# Shaping a two-helix face against an epoxide hydrolase domain

Our target is a limonene-1,2-epoxide hydrolase domain-containing protein from Betaproteobacteria, possibly just one domain of it.

Its sequence is: MQSTLEQRNIDIVRNFCADWSKCSNQALLPYFTEDAVYHNMPWAPLKGHQAIGDFLAPFWSMLDSITFDVLNIAANGAVIFTERVDYFRFKNGGKLDLPVNGVFELNAEGKITQWREYWDLADWIKQGGPAG

We start from this 63-residue minibinder: SEAIEEGEEQIEEIEELIEELEELVEEDSENAENIKSAIEFLREFVRLAKKIVRRRKREEAAQ

Structure prediction before any mutation:
Amino acid sequence: MQSTLEQRNIDIVRNFCADWSKCSNQALLPYFTEDAVYHNMPWAPLKGHQAIGDFLAPFWSMLDSITFDVLNIAANGAVIFTERVDYFRFKNGGKLDLPVNGVFELNAEGKITQWREYWDLADWIKQGGPAG
Amino acid sequence: SEAIEEGEEQIEEIEELIEELEELVEEDSENAENIKSAIEFLREFVRLAKKIVRRRKREEAAQ
Repeated sequence: MQSTLEQRNIDIVRNFCADWSKCSNQALLPYFTEDAVYHNMPWAPLKGHQAIGDFLAPFWSMLDSITFDVLNIAANGAVIFTERVDYFRFKNGGKLDLPVNGVFELNAEGKITQWREYWDLADWIKQGGPAG
Repeated sequence: SEAIEEGEEQIEEIEELIEELEELVEEDSENAENIKSAIEFLREFVRLAKKIVRRRKREEAAQ
């Protein structure tokens, strides 16, 4: 069974994933340390609240809704693994159902210091991006 | 600043992806409509991202 600390870390990551439905930097940026690294593996990593927030802001403008459906979650100390399907629904009518494995590293205060997102760029293209 | 530079690098990387997809449209007739749709999304993302970068640069220049 997981430790109390591991369960706290799992709860934090579940809450973070659920809060994506708020489509808001104000809701999401407080989960990260000031120098956190957010890395979608097909692309270059982004460091810090400004870079992360500026990357996310276009999505908020384009999205009607987003849901992170967490299928499985596990912890090894401060490293949290999620298996998800992320459901994007865009204002232009586009839809994207994206399978993702996400890895989160949390610090002792429960803030995200590293977030790595593993997903298949070819699958994204074959779905036609959101307009498909 | 470092954050502005990271934003610019991300935009350049996505613009390179758009160029690759534009070539792929010519080669993959079966998926051409979906590839064009992905390009359209990426172009809109880039447009919005560039707007944010320009605003950040203006804010820094005004200080």

The site takes in the target's W43 to K47 loop, its helical stretch from Q50 to M62, the strand residue F90, and a helix and tail from L121 onward. The binder lays two helices across it. Every structure and outcome here is computed, not measured.

Each variant is built on the running best, and its replacements, always in the binder, carry forward only if it improves on that design.

## Along the two helices

Q10I+N34S: a better binder, by prediction. In the binder's first helix, Q10 lies against target L46 and F55. Isoleucine keeps those neighbors and adds target W43 and A44, plausibly because a branched hydrocarbon suits this oily patch better than an amide. In the second helix, serine stays beside target K126 but gives up asparagine's hydrogen bond to that backbone and its contact with target G128. We can't divide the credit, and both replacements carry forward.

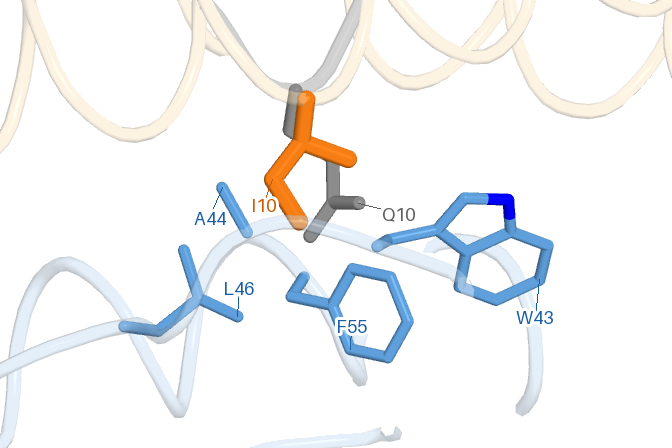
Q10I beside target W43, A44, L46 and F55, with the old side chain gray, the new one orange and target residues blue. Here and below, any dashes link polar atoms that lie close in one sampled model; the text counts only contacts that most of the models share.

Owing to I14V+F45H, the modelled complex weakens sharply. The binder's smaller V14 still reaches target W43. In the second helix, histidine keeps phenylalanine's neighbors, target F55, P58 and F59, and even adds a hydrogen bond to the F55 backbone. Burying a smaller, more polar ring may cost more than that bond repays, though the trimmed side chain at 14 could contribute too.

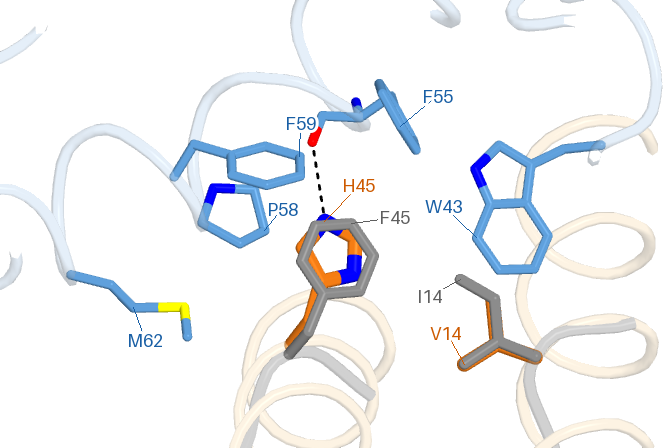
F45H and I14V with target W43, F55, P58, F59 and M62.

In terms of binding the target, I35K+E44K presumably makes the binder far inferior to the running best. Both sit in the second helix, where position 35 only grazes target I125 and position 44 rests on target M62, before and after. The contacts don't explain the drop. Added positive charge, or the loss of an isoleucine that may support the binder's fold, could be responsible.

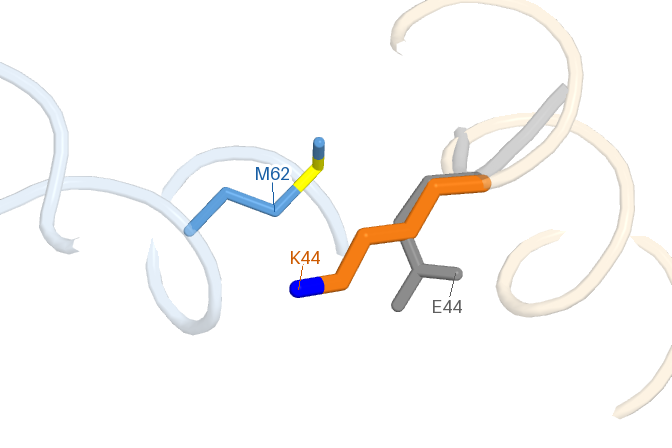
E44K next to target M62.

## The target's loop and the helix after it

In the E6D+L48I variant, the predicted bond with the target is about as strong as in the running best. Binder E6, early in the first helix, lies against target L46 and K47 and hydrogen bonds to the K47 backbone. The shorter aspartate loses the close fit against K47 but keeps that bond. Binder I48 covers target P58 and M62 just as leucine does. These conservative swaps seem tolerated, but we don't keep them.

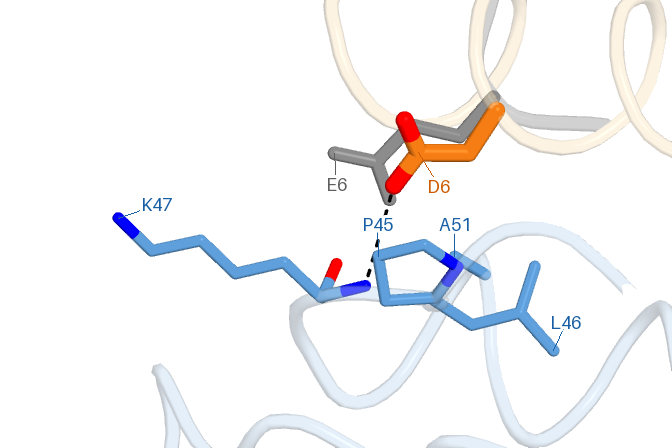
E6D near target P45, L46, K47 and A51.

E6R+S34T: a worse binder, as modelled. Arginine loses the hydrogen bond to target K47 and merely brushes P45 and L46; a positive side chain may be unwelcome near that lysine. At binder position 34, threonine trades serine's contact with target K126 for glancing ones with I125, K126 and G128. Both positions loosen, so either could be the cause.

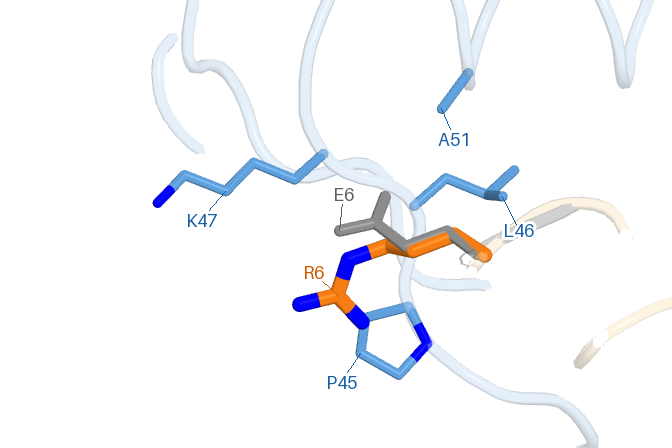
E6R alongside target P45, L46, K47 and A51.

Owing to E6Q+E9V, the complex is predicted to strengthen. Glutamine has glutamate's reach without its charge. It preserves the contacts with target L46 and K47, including the backbone hydrogen bond, and also meets target A51. One turn along, binder V9 only skims target A44, which glutamate rests against. Glutamine's fit may help, as may shedding negative charge. This pair joins the running best.

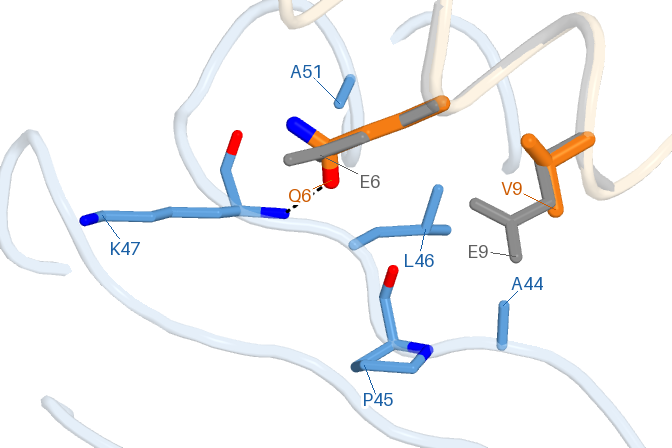
E6Q and E9V with target A44, P45, L46, K47 and A51.

In terms of binding the target, Q6V+E44V presumably leaves the binder far inferior to the running best. The prediction can't place this variant reliably, so we have no new contacts to read. Valine's side chain cannot make a hydrogen bond like the one from binder Q6 to target K47, and it is shorter than the binder glutamate lying on target M62. It also favors helices less. Any of these could matter.

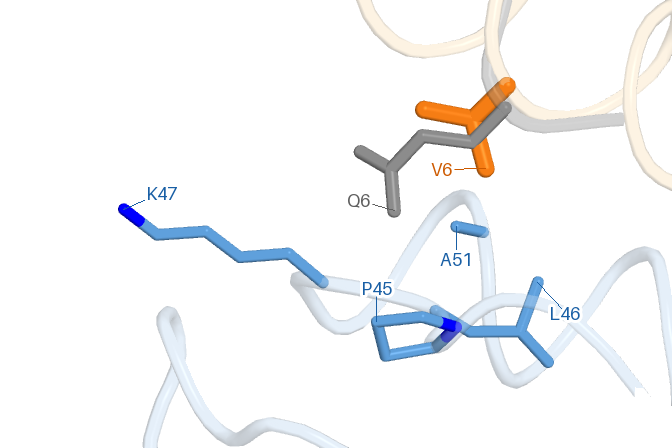
Q6V with target P45, L46, K47 and A51.

In the G7T+A49L variant, the bond with the target is computed to be stronger than in the running best. Binder G7 has no consistent partner, while threonine lightly touches target D54. In the second helix, leucine settles onto target P58, which alanine hardly reaches, although binder F41 loses contact with target F59. Covering the proline's nonpolar ring may help, and replacing a flexible glycine may steady the first helix. We carry both forward.

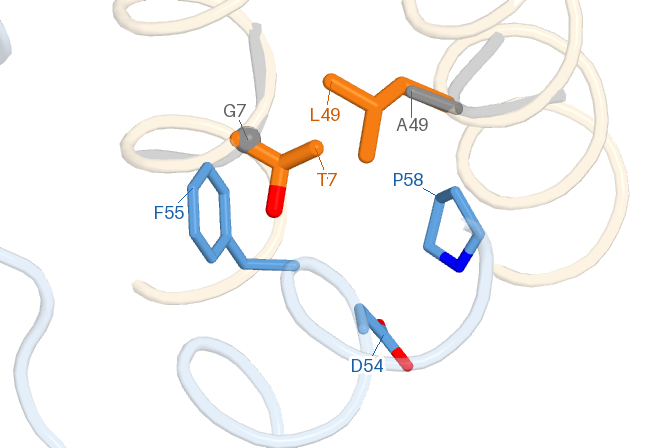
A49L and G7T near target D54, F55 and P58.

## The second helix and its neighbors

S34N+L49A: no real change in predicted binding. Both positions return to their starting residues. In the running best, binder S34 now hydrogen bonds to the backbone of target I125; asparagine bonds to K126 instead, and also meets Q127 and G128. Alanine largely lets go of target P58, while binder F41 regains target F59. Perhaps the effects cancel, or perhaps these positions matter less than 7 and 10. We keep serine and leucine.

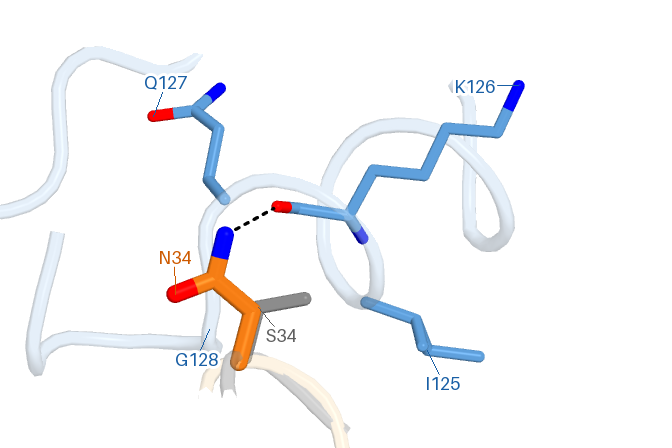
S34N beside target I125, K126, Q127 and G128.

With E13Q+F45Y, the modelled complex holds about as before. Binder Q13, like glutamate, lies against target W43 and A44 and hydrogen bonds to the A44 backbone, so the charge seems dispensable. Tyrosine keeps target F55, P58 and F59 and adds a hydrogen bond to the F55 backbone. Histidine makes that bond too and fares much worse in its pairing, which suggests a large aromatic ring counts for more than the bond.

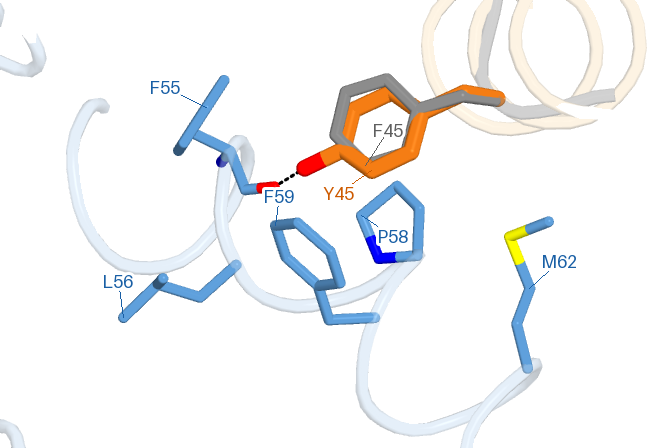
F45Y among target F55, L56, P58, F59 and M62.

In terms of binding the target, A3P+L42M presumably puts the binder on par with the running best. Proline keeps target Q50 but loses A51, and so near the start of the binder's helix it probably disturbs little. In the second helix, methionine takes over leucine's contact with target W124, one flexible hydrophobic side chain standing in for another.

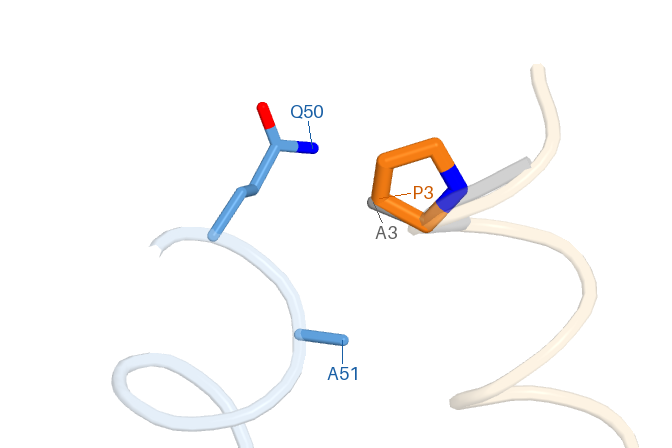
A3P next to target Q50 and A51.

In the F41L+R56M variant, the expected bond with the target is weaker than in the running best. Binder F41 spans target M62, F90, W124 and P130, whereas leucine retains only M62 and F90. Farther along, methionine still touches target D54 but loses arginine's salt bridge to it, along with the contact to target Q50. Binder F45 picks up target M62, apparently too little to compensate. Lost aromatic coverage and lost charge pairing are both plausible causes.

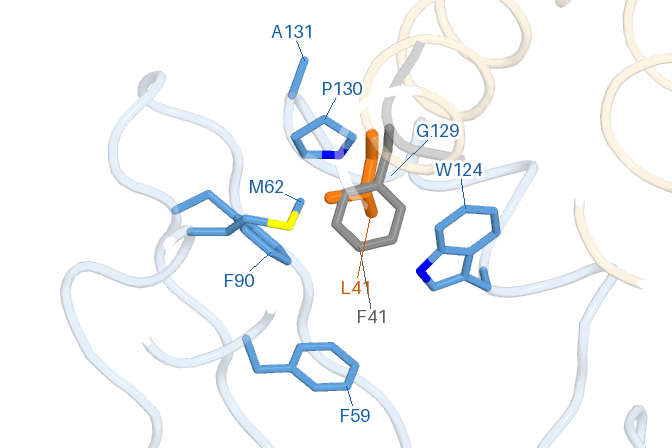
F41L with target F59, M62, F90, W124, G129, P130 and A131.

S34A+F45Y: essentially no change in computed binding. Alanine stays against target K126 but lacks serine's hydrogen bond to the I125 backbone. Binder Y45 again sits among target F55, P58 and F59, bonded to the F55 backbone. Unless the effects offset each other, neither hydrogen bond seems decisive.

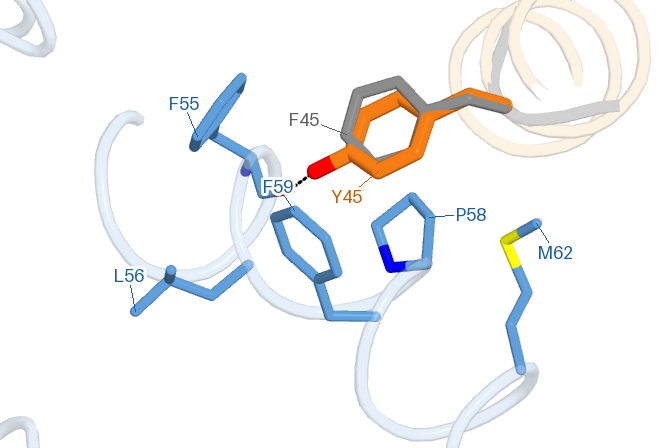
F45Y against target F55, L56, P58, F59 and M62.

With F41Y+R55H, the complex is predicted to stay about as it is. Tyrosine preserves phenylalanine's contacts with target M62, F90, W124 and P130, supporting the idea that this pocket suits a full aromatic ring. Binder position 55 has no lasting contact with the target as either arginine or histidine.

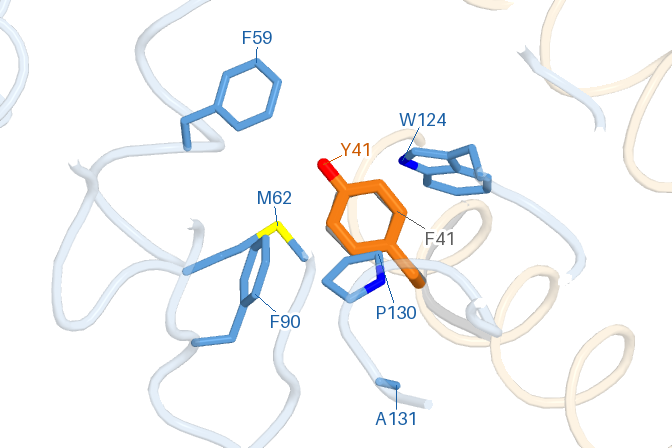
F41Y among target F59, M62, F90, W124, P130 and A131.

## Back along the target's loop

In terms of binding the target, Q6H+E13W presumably makes the binder inferior to the running best. Histidine still touches target K47 but loses the backbone hydrogen bond and the contact with L46. Tryptophan keeps target W43 but loses A44 and the hydrogen bond there. Binder A3 also parts from target A51, and binder I14 from target W43. The rings may be too bulky or rigid to follow the loop's backbone.

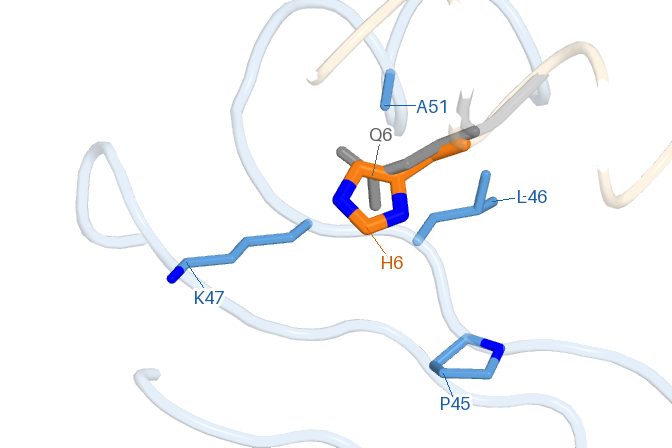
Q6H near target P45, L46, K47 and A51.

In the V9I+F45Y variant, the modelled bond with the target is about as strong as in the running best. Binder I9, like valine, just skirts target A44, so its extra carbon finds little to do. Binder Y45 once more keeps target F55, P58 and F59 and bonds to the F55 backbone, with no evident gain.

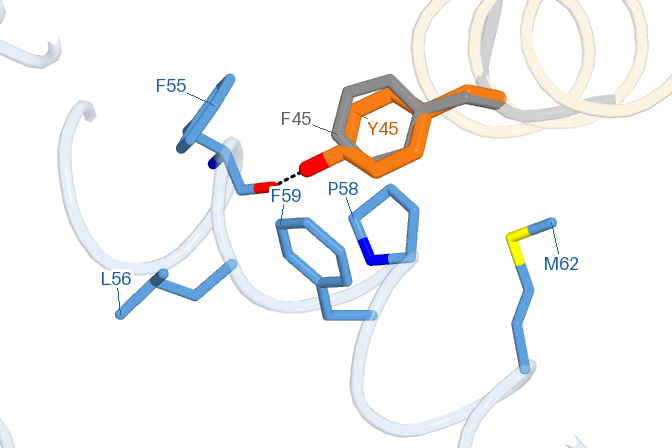
F45Y beside target F55, L56, P58, F59 and M62.

## What this target wants

The best design overall carries E6Q+G7T+E9V+Q10I+N34S+A49L. It is predicted to bind far better than the starting design, with a confidently modelled interface.

Its sequence is: SEAIEQTEVIIEEIEELIEELEELVEEDSENAESIKSAIEFLREFVRLLKKIVRRRKREEAAQ

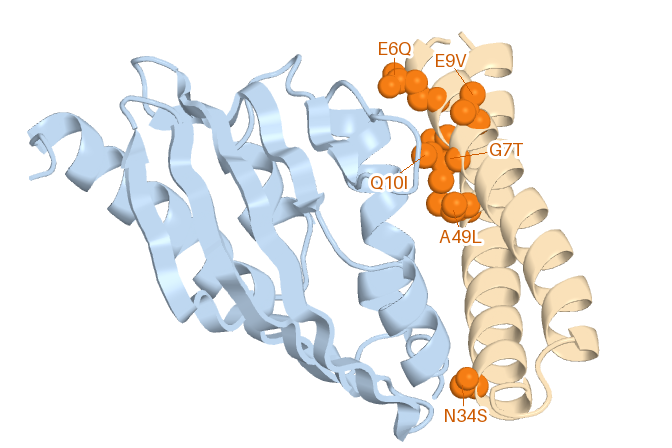
The whole final complex, with the target pale blue, the binder pale orange and side chains that differ from the start as orange spheres.

Every variant changes a pair of residues, so lessons about single positions are inferences. The predictions favor a hydrophobic center. Phenylalanine or tyrosine at binder position 41 spans target M62, F90, W124 and P130, and either ring at 45 covers target F55, P58 and F59. Around them go aliphatic side chains: binder I10, I14, L17 and L21 face target F55, W43, L121 and I125, while binder 42, 48 and 52 cover target W124 and P58.

At the rim, they favor polar side chains that reach the target's backbone: glutamine at binder 6 for target K47, and glutamate or glutamine at 13 for target A44. They also support keeping binder E44 on target M62 and binder R56 paired with target D54. Binder T7 and L49 arrive together in an improved variant, though alanine can serve at 49 alongside N34. Binder positions 3, 9 and 55 look forgiving, and 34 accepts serine, asparagine or alanine.

The predictions discourage arginine, valine or histidine at binder 6, tryptophan at 13, leucine at 41, histidine at 45, and lysine or valine at 44. Their partners, I14V, S34T, I35K and R56M, share the suspicion. Above all, the predictions favor keeping the nonpolar patches covered and the loop's backbone hydrogen bonds in place.